# Fitting a helical minibinder to a DUF1844 protein

How do you cover a surface that is greasy in one place and charged right next door? That was the problem posed by our target, a DUF1844 domain-containing protein from Chloroflexota. Its largely helical site mixes leucines, a methionine and aromatic rings with acids and arginines. Covering the hydrocarbon is generally favorable, but covering a charge costs water, and something has to make up for it.

Here is the target: MSEETSNGIISEDQAVELLALFVSSAQLLMHEPAHYGPLRLLTATERLSAMMLEKATEETRPFLELAIERIPQMHVQMSDVPAYKAGLEELNAAIGDCLVRRAGLEEGASQ

And here is the starting binder, 71 residues long: VSLKKEIKKLAKKYEAAVNDMIDQVIEFPANGDPYGPEGFAKMNKIYDEMDKYLAKILRKIFKLSKEAEKQ

The two are predicted to dock like this:
């Protein structure tokens, strides 16, 4: 059997599940207060991170683990705007670190 | 009941669940400040419960679709 869905970092079923989350969230945002957008985007980020975790490379895994841990904490803190903004900055910095690590530019990267 | 008919029924159930979720979000501001810590906690709980419910419907559709493909 082609293990393309199994050999990829997520399966086609997982991808469709995430697409459904994106489309339903977009529909919801037509009816929500504007700053709930970050909540829905981070929910999708956490979901994708969990889906990717099993097969992720060592270069990507630190971001996935950070997202899974921190995003629920950030949602508890959404009314504290400075704390929430700081969390977004932390996630962006972690993405940057991930990109550098994947490019092989950071010391200590696995391999 | 054929697997195709059940899958179509579940797809309609998914659409209805999304509309129900929208209805809950629309009515949420009537229950207080949606921007306060209690408001965010309640909204996050609503989202979490509904997202899990929607995922369950989708996963059942995926399972039945694979079964129908075998037939």
């Amino acid at each position: 059997m082609s293990e393309e869905t199994s050999n990829g970092i997520i399966s086609e079923d997982q991808a469709v599940e995430l697409l459904a989350l994106f489309v339903s969230s977009a529909q919801l945002l037509m009816h929500e207060p504007a700053h709930y957008g970050p909540l829905r985007l981070l929910t999708a980020t956490e979901r994708l991170s969990a889906m990717m975790l099993e097969k992720a490379t060592e270069e990507t895994r630190p971001f996935l683990e950070l997202a899974i841990e921190r995003i629920p904490q950030m949602h508890v803190q959404m009314s504290d705007v400075p704390a929430y903004k700081a969390g977004l900055e932390e996630l962006n910095a972690a993405i940057g670190d991930c990109l550098v690590r994947r490019a092989g530019l950071e010391e200590g990267a696995s391999q | 009941v054929s697997l195709k008919k059940e899958i179509k029924k579940l797809a309609k159930k998914y659409e209805a669940a999304v509309n129900d979720m929208i209805d809950q979000v629309i009515e949420f501001p009537a229950n207080g400040d949606p921007y306060g810590p209690e408001g965010f906690a309640k909204m996050n709980k609503i989202y979490d419960e509904m997202d899990k419910y929607l995922a369950k419907i989708l996963r059942k559709i995926f399972k039945l679709s694979k079964e129908a493909e075998k037939q």

Every structure and binding outcome you will see was computed, and none was measured.

The binder presented two helices joined by a loop. Helix 1 lay along the target's A20 to E32, the loop met its P33, H35 and Y36, and helix 2 ran from its M78 and S79, past R40, to E17 and D13. A script chose the substitutions, always in the binder, and each variant was compared with the best design so far, which I'll call the parent.

## The face of helix 1

The V18K variant was predicted to bind the target about as well as the parent. The valine had rested against the target's S24. Lysine offers more reach and a charged tip, but it could not be placed with confidence, so we learned little about its contacts. The parent stayed.

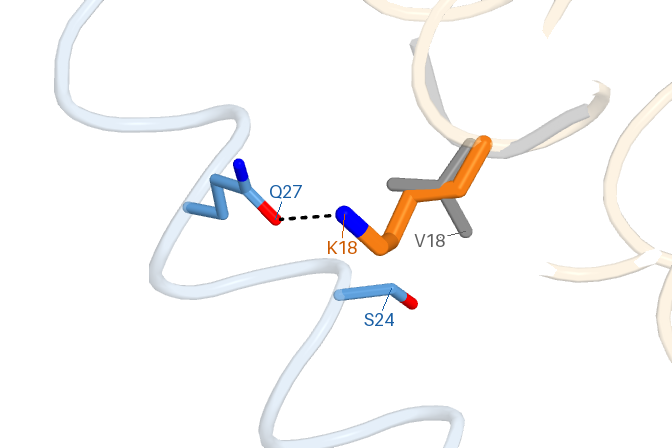
V18K beside the target's S24 and Q27, with the old side chain gray, the new one orange and target residues blue, as in all the close-ups. These views use one predicted model apiece and draw its polar contacts as dashes; a bond that most other predictions lack is treated as absent in the text.

For V25L, the predicted result was parity with the parent. Valine had touched the target's L28 and E32, whereas leucine touched only L28. The extra carbon apparently bought nothing, and valine was retained.

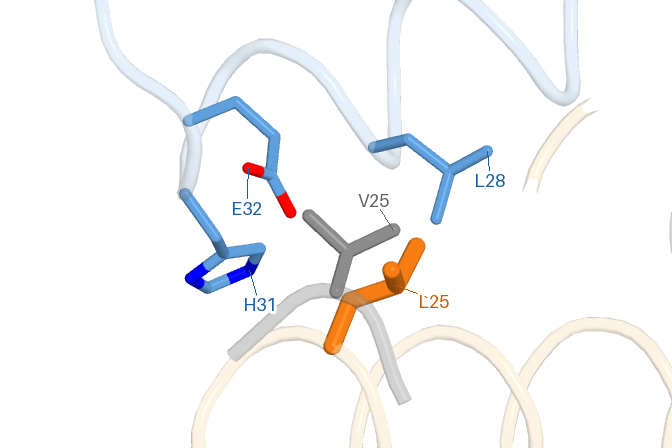
V25L with the target's L28, H31 and E32.

I26F is worth a look, because it didn't move predicted binding. Isoleucine had leaned on the target's H31. You might imagine a phenyl ring stacking on that histidine, but no reliable pose emerged to support the idea, and the substitution was dropped.

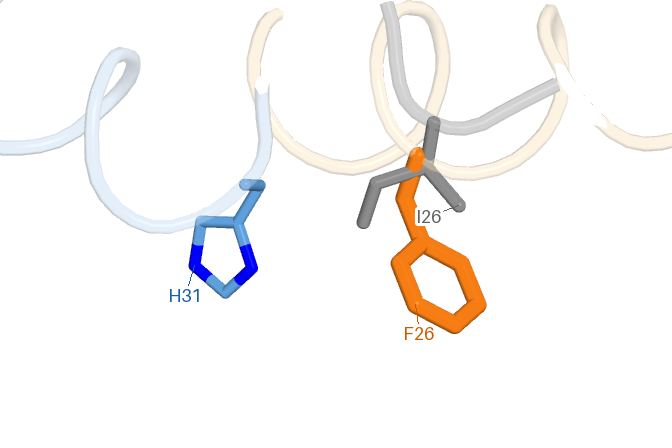
I26F next to the target's H31.

## Helix 2 and the connecting loop

In terms of modelled binding, F40Q/N44E/L58R made the binder inferior to the parent. Near the start of helix 2, F40 had nestled among the target's H35, Y36, M78 and S79. The binder's N44 had grazed L39 and H75, and its L58 lay against E17. None of the replacements had a dependable pose. Putting polar and charged groups by a fairly hydrophobic patch may have been costly, but we cannot single out a culprit.

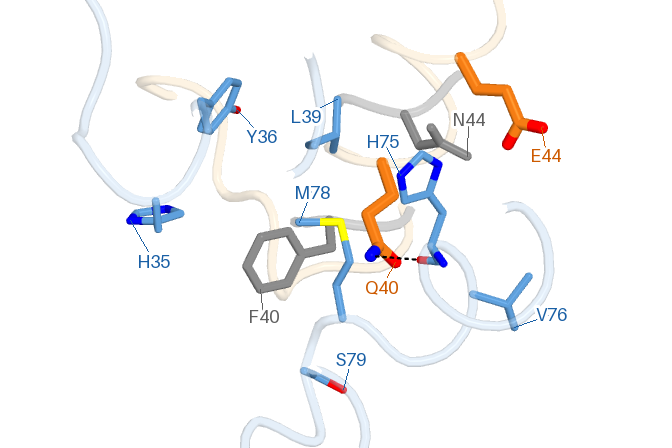
F40Q and N44E with the target's H35, Y36, L39, H75, V76, M78 and S79.

Y35W/L54Y/L58Y: a worse binder, by prediction. The loop's Y35 had sat on the target's P33 and H35, while the binder's L54 only brushed S24 and its L58 met E17. Every substitution added bulk, so crowding is plausible, although the new geometry was too uncertain to show it. We still had the starting design as parent.

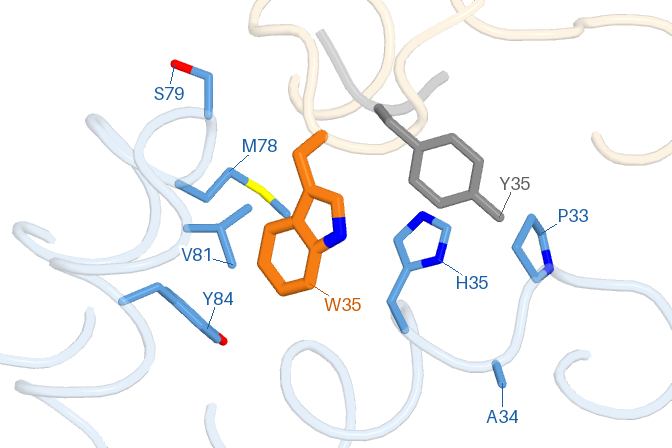
Y35W with the target's P33, A34, H35, M78, S79, V81 and Y84.

The F62Y variant was predicted to bind less well than the parent. Toward the far end of helix 2, phenylalanine had covered the target's V16 and D13. Tyrosine adds just a hydroxyl, which may have lacked room or a partner, though without a trustworthy pose that remains a guess. Phenylalanine stayed.

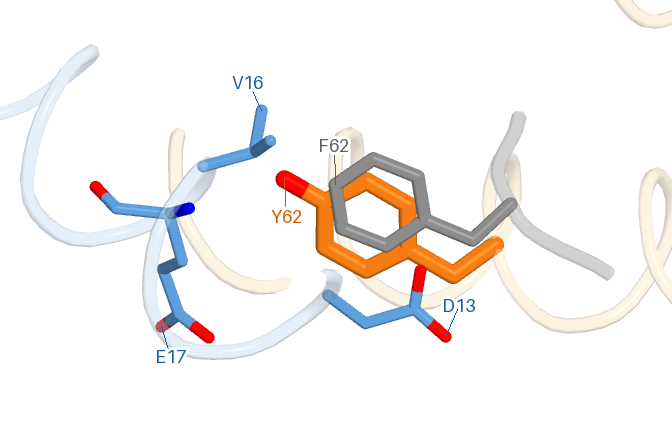
F62Y with the target's D13, V16 and E17.

When V25P/Y35D/F40Y was examined, computed binding came out level with the parent. Proline gave up valine's contacts with the target's L28 and E32. Aspartate left the target's P33 but hydrogen-bonded to H35, and the new tyrosine held Y36, M78 and S79 while losing H35. Elsewhere, the binder's F28 picked up the target's Y36, and its I26 came off H31. Gains and losses may have cancelled, and nothing was carried forward.

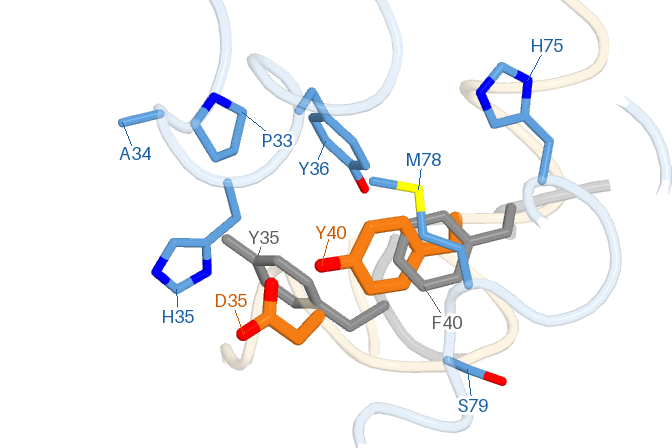
F40Y and Y35D with the target's P33, A34, H35, Y36, H75, M78 and S79.

Y35L deserves attention, because it improved predicted binding. Leucine lay against the target's P33 and H35, just as tyrosine had, so the contacts alone don't explain the gain. Perhaps a compact, nonpolar side chain settled more easily against the proline ring. This variant became the parent.

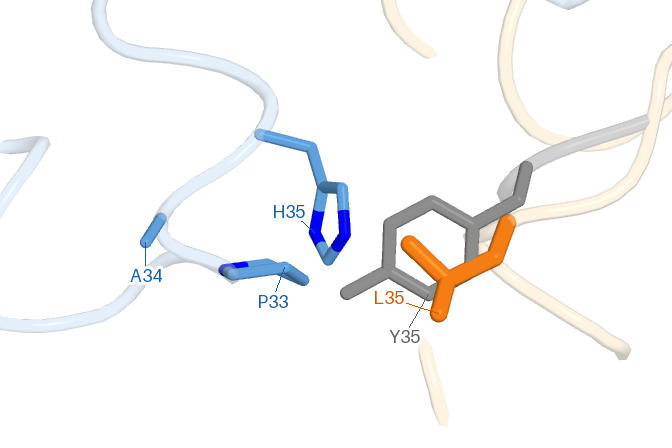
Y35L with the target's P33, A34 and H35.

F62N presumably left the binder inferior to that parent in predicted binding, and it was discarded. The ring over the target's D13 and V16 gave way to a small amide whose position was uncertain. Both asparagine and tyrosine had now fared poorly here, one smaller than phenylalanine and one larger. I would infer that this spot prefers a purely nonpolar surface.

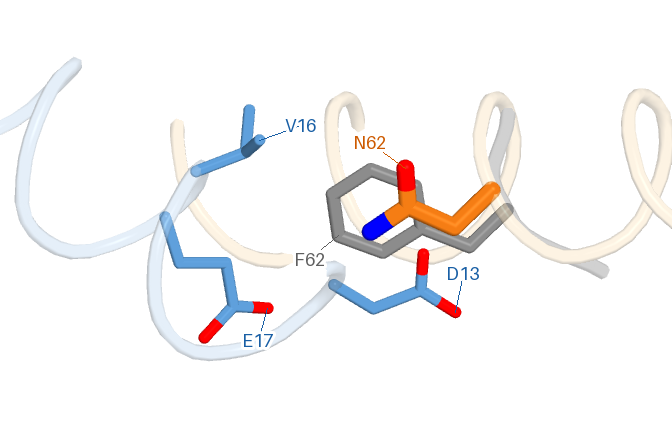
F62N with the target's D13, V16 and E17.

## The middle of the interface

Y47H: a better binder, according to the calculation. From the middle of helix 2, tyrosine had spread across the target's L28, E32, Y36, L39 and R40, donating a hydrogen bond to E32. Histidine shed much of that packing but kept the bond and still touched R40. Meanwhile, the binder's M43 settled against the target's E32, and its Y14 against A20. A smaller ring that can both donate and accept hydrogen bonds may suit a place between an acid and an arginine. H47 was carried forward.

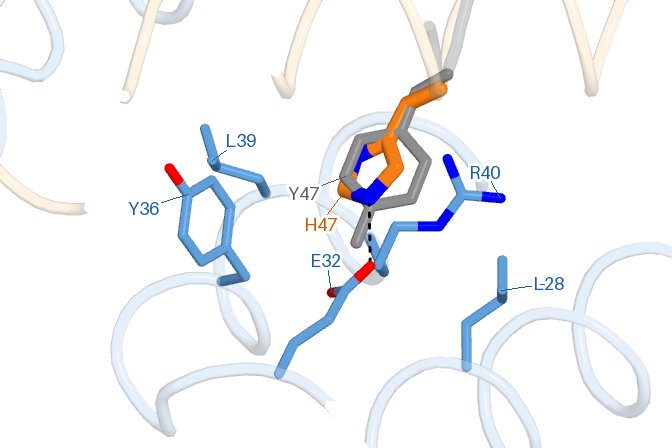
Y47H with the target's L28, E32, Y36, L39 and R40.

The I22S variant was predicted to bind worse. On helix 1, isoleucine had spanned the target's Q27, L28 and H31, and serine reached only Q27. Hydrogen bonds did appear, from the binder's N19 to the target's Q27 and from its Y14 to the backbone of A20. They apparently failed to repay the lost hydrophobic cover, so isoleucine stayed.

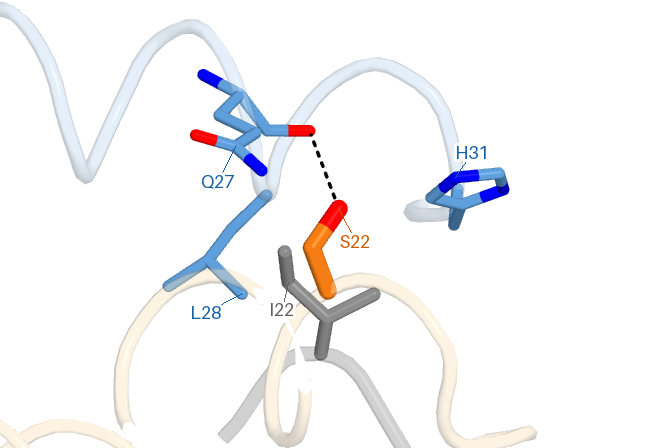
I22S with the target's Q27, L28 and H31.

V18K came up again, now alongside L35 and H47, and the predicted result was a gain over the parent. Lysine kept valine's contact with the target's S24 and reached on to hydrogen-bond with Q27, although the binder's Y14 slipped off A20. Remember that the same substitution had earlier made no clear difference. The intervening changes may have seated the binder so that lysine could find its partner. This time it was kept.

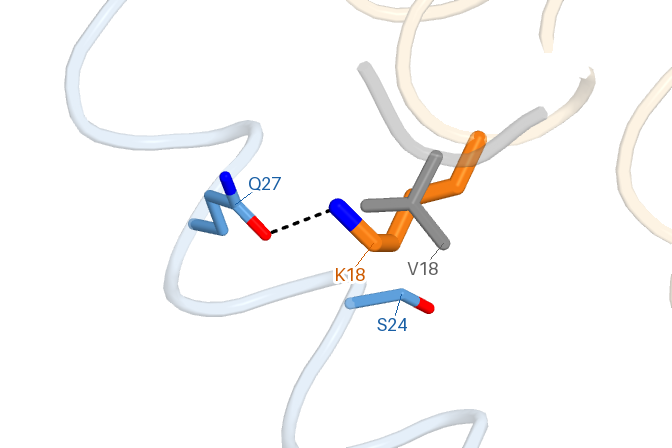
V18K with the target's S24 and Q27.

## Along helix 2 and its neighbors

N44I/K66R is worth examining, because it improved modelled binding. Where asparagine had barely reached the target's L39 and H75, isoleucine packed against both and against M78, a natural match for a hydrophobic patch. At the helix's far end, arginine preserved lysine's salt bridge to the target's D13 and added one to E4.

The binder's H47 also gained packing on the target's L39 and a hydrogen bond to R40. Some contacts lapsed, including the binder's I22 with the target's H31 and its P37 with S79. Both substitutions entered the parent, and we cannot divide the credit between them.

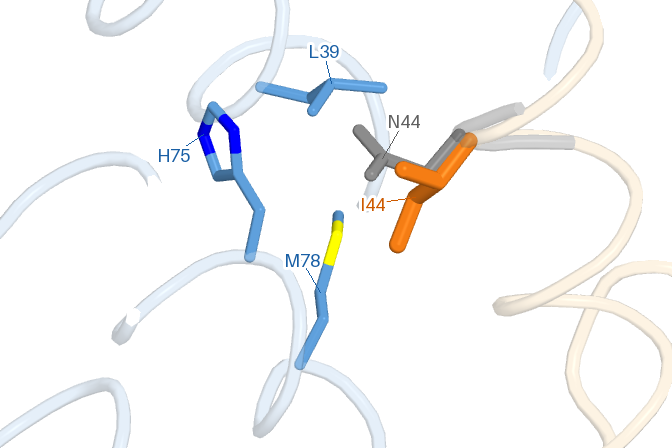
N44I with the target's L39, H75 and M78.

In terms of predicted binding, Y14I/F40M made the binder far inferior to the parent. By now Y14, on helix 1, only skimmed the target's A20 and S24, while F40 still lay among H35, Y36, M78 and S79. Neither replacement could be positioned reliably. Flexible methionine may have filled that patch poorly, or tyrosine may have supported the binder's own fold. The pair was rejected without telling us which mattered.

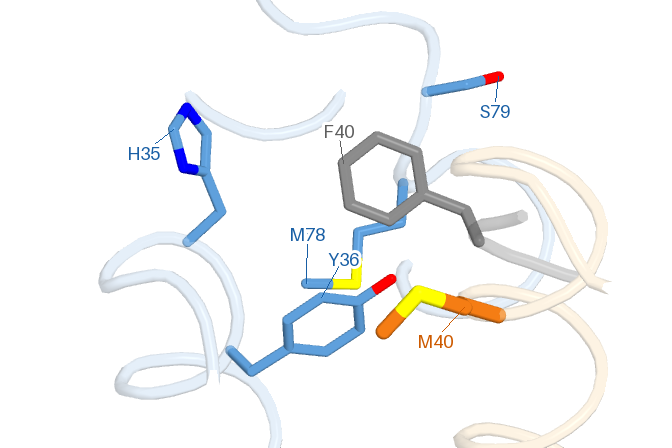
F40M, with the variant laid onto the parent's pose, beside the target's H35, Y36, M78 and S79.

M50G: weaker predicted binding. Neither residue made lasting contact with the target, yet the binder's V25 lost the target's L28, and its I44 lost M78. Glycine removes side-chain packing and tends to destabilize a helix, so it plausibly loosened the framework behind those contacts. Methionine stayed.

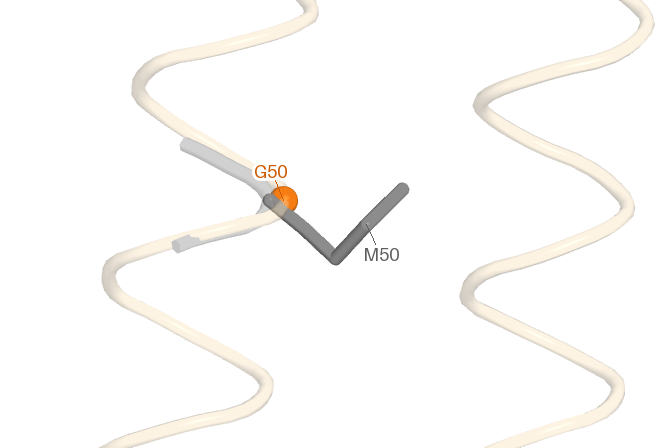
M50G, with no target residue close enough to be drawn.

The A55D variant was expected to bind worse than the parent. Alanine had sat just within reach of the target's E17 and R47. Aspartate formed a salt bridge with R47, but also put its negative charge close to E17. The binder's H47 lost its hydrogen bond to the target's R40, although P37 regained S79. Repulsion and the lost bond may have outweighed the new bridge, and alanine was retained.

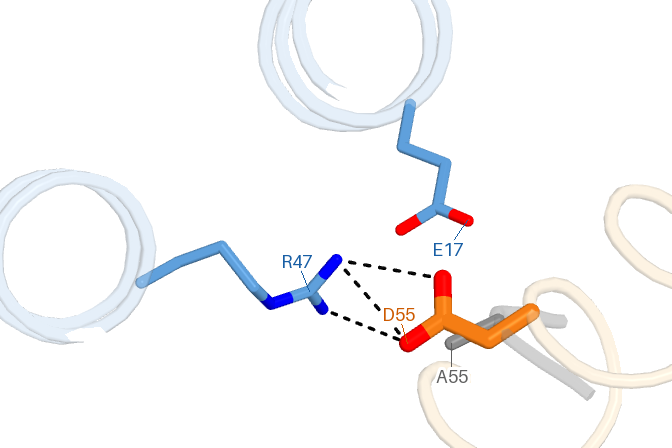
A55D with the target's E17 and R47.

For V1M/G36S/F40I, the computed result was a gain over the parent. Position 1, at the binder's tip, and position 36, in its loop, had no stable target contact before or after. Isoleucine at 40 kept the target's M78 and S79 but released H35 and Y36, and the binder's P37 returned to S79. A compact, branched side chain may have fitted well beside I44, but the serine could also have reshaped the loop. All three were adopted, with their individual contributions unknown.

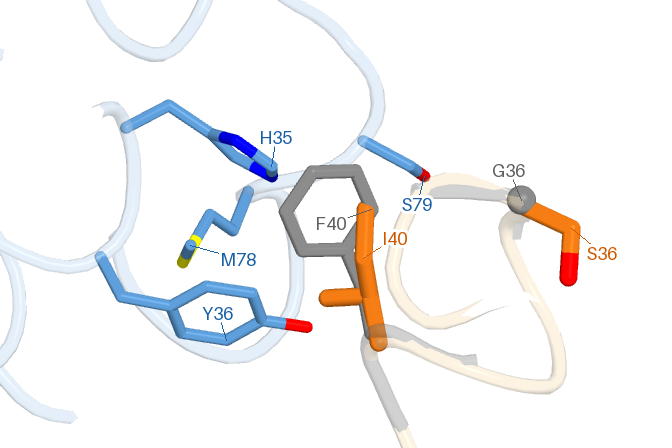
F40I and G36S with the target's H35, Y36, M78 and S79.

K52E is worth a look, because it left predicted binding about where it was. Neither lysine nor glutamate at this helix 2 position engaged the target steadily, which probably explains why reversing the charge mattered so little. The parent stood.

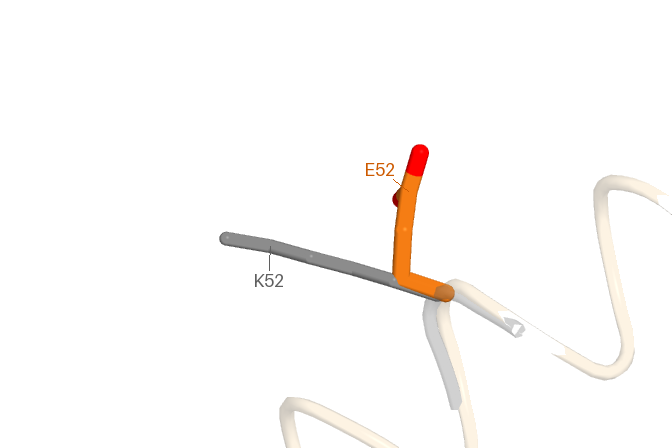
K52E, with no target residue near enough to be drawn.

## What this target asks of a binder

The best design carried V1M/V18K/Y35L/G36S/F40I/N44I/Y47H/K66R. It was predicted to bind far better than the start, and its interface was modelled with confidence.

Here is its sequence: MSLKKEIKKLAKKYEAAKNDMIDQVIEFPANGDPLSPEGIAKMIKIHDEMDKYLAKILRKIFKLSREAEKQ

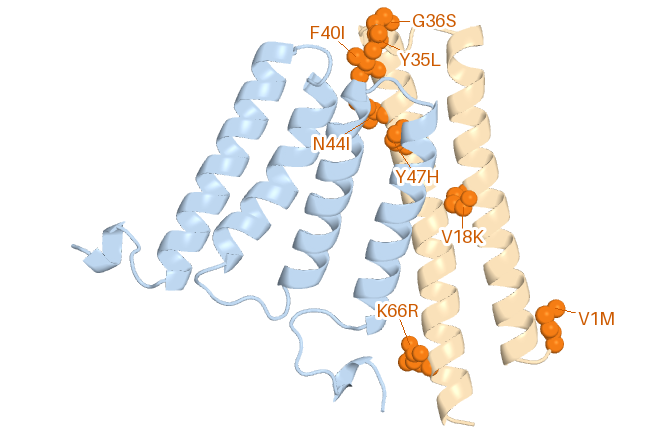
The whole final complex, with the target pale blue, the binder pale orange and side chains that differ from the start shown as orange spheres.

So what should you take home? The predictions favor nonpolar cover over the target's L28 and H31, supplied by the binder's M21, I22, V25 and I26. They favor leucine at 35 against the target's P33, with the neighboring P34 backbone bonded to Y36. The patch formed by the target's L39, H75, M78 and S79 was well served by isoleucines at 40 and 44, though neither was tested alone. Over the target's V16, phenylalanine at 62 was preferred.

For polar groups, the predictions favor well-placed partners. The binder's H47 linked the target's E32 and R40, and its K18 reached Q27. Its D51, R59 and R66 formed salt bridges with the target's R40, E17 and D13, respectively.

They disfavor a small polar residue at 22, polar groups at 62, an acid at 55 beside the target's E17, and glycine at 50, where the helix appears to support the contacts around it.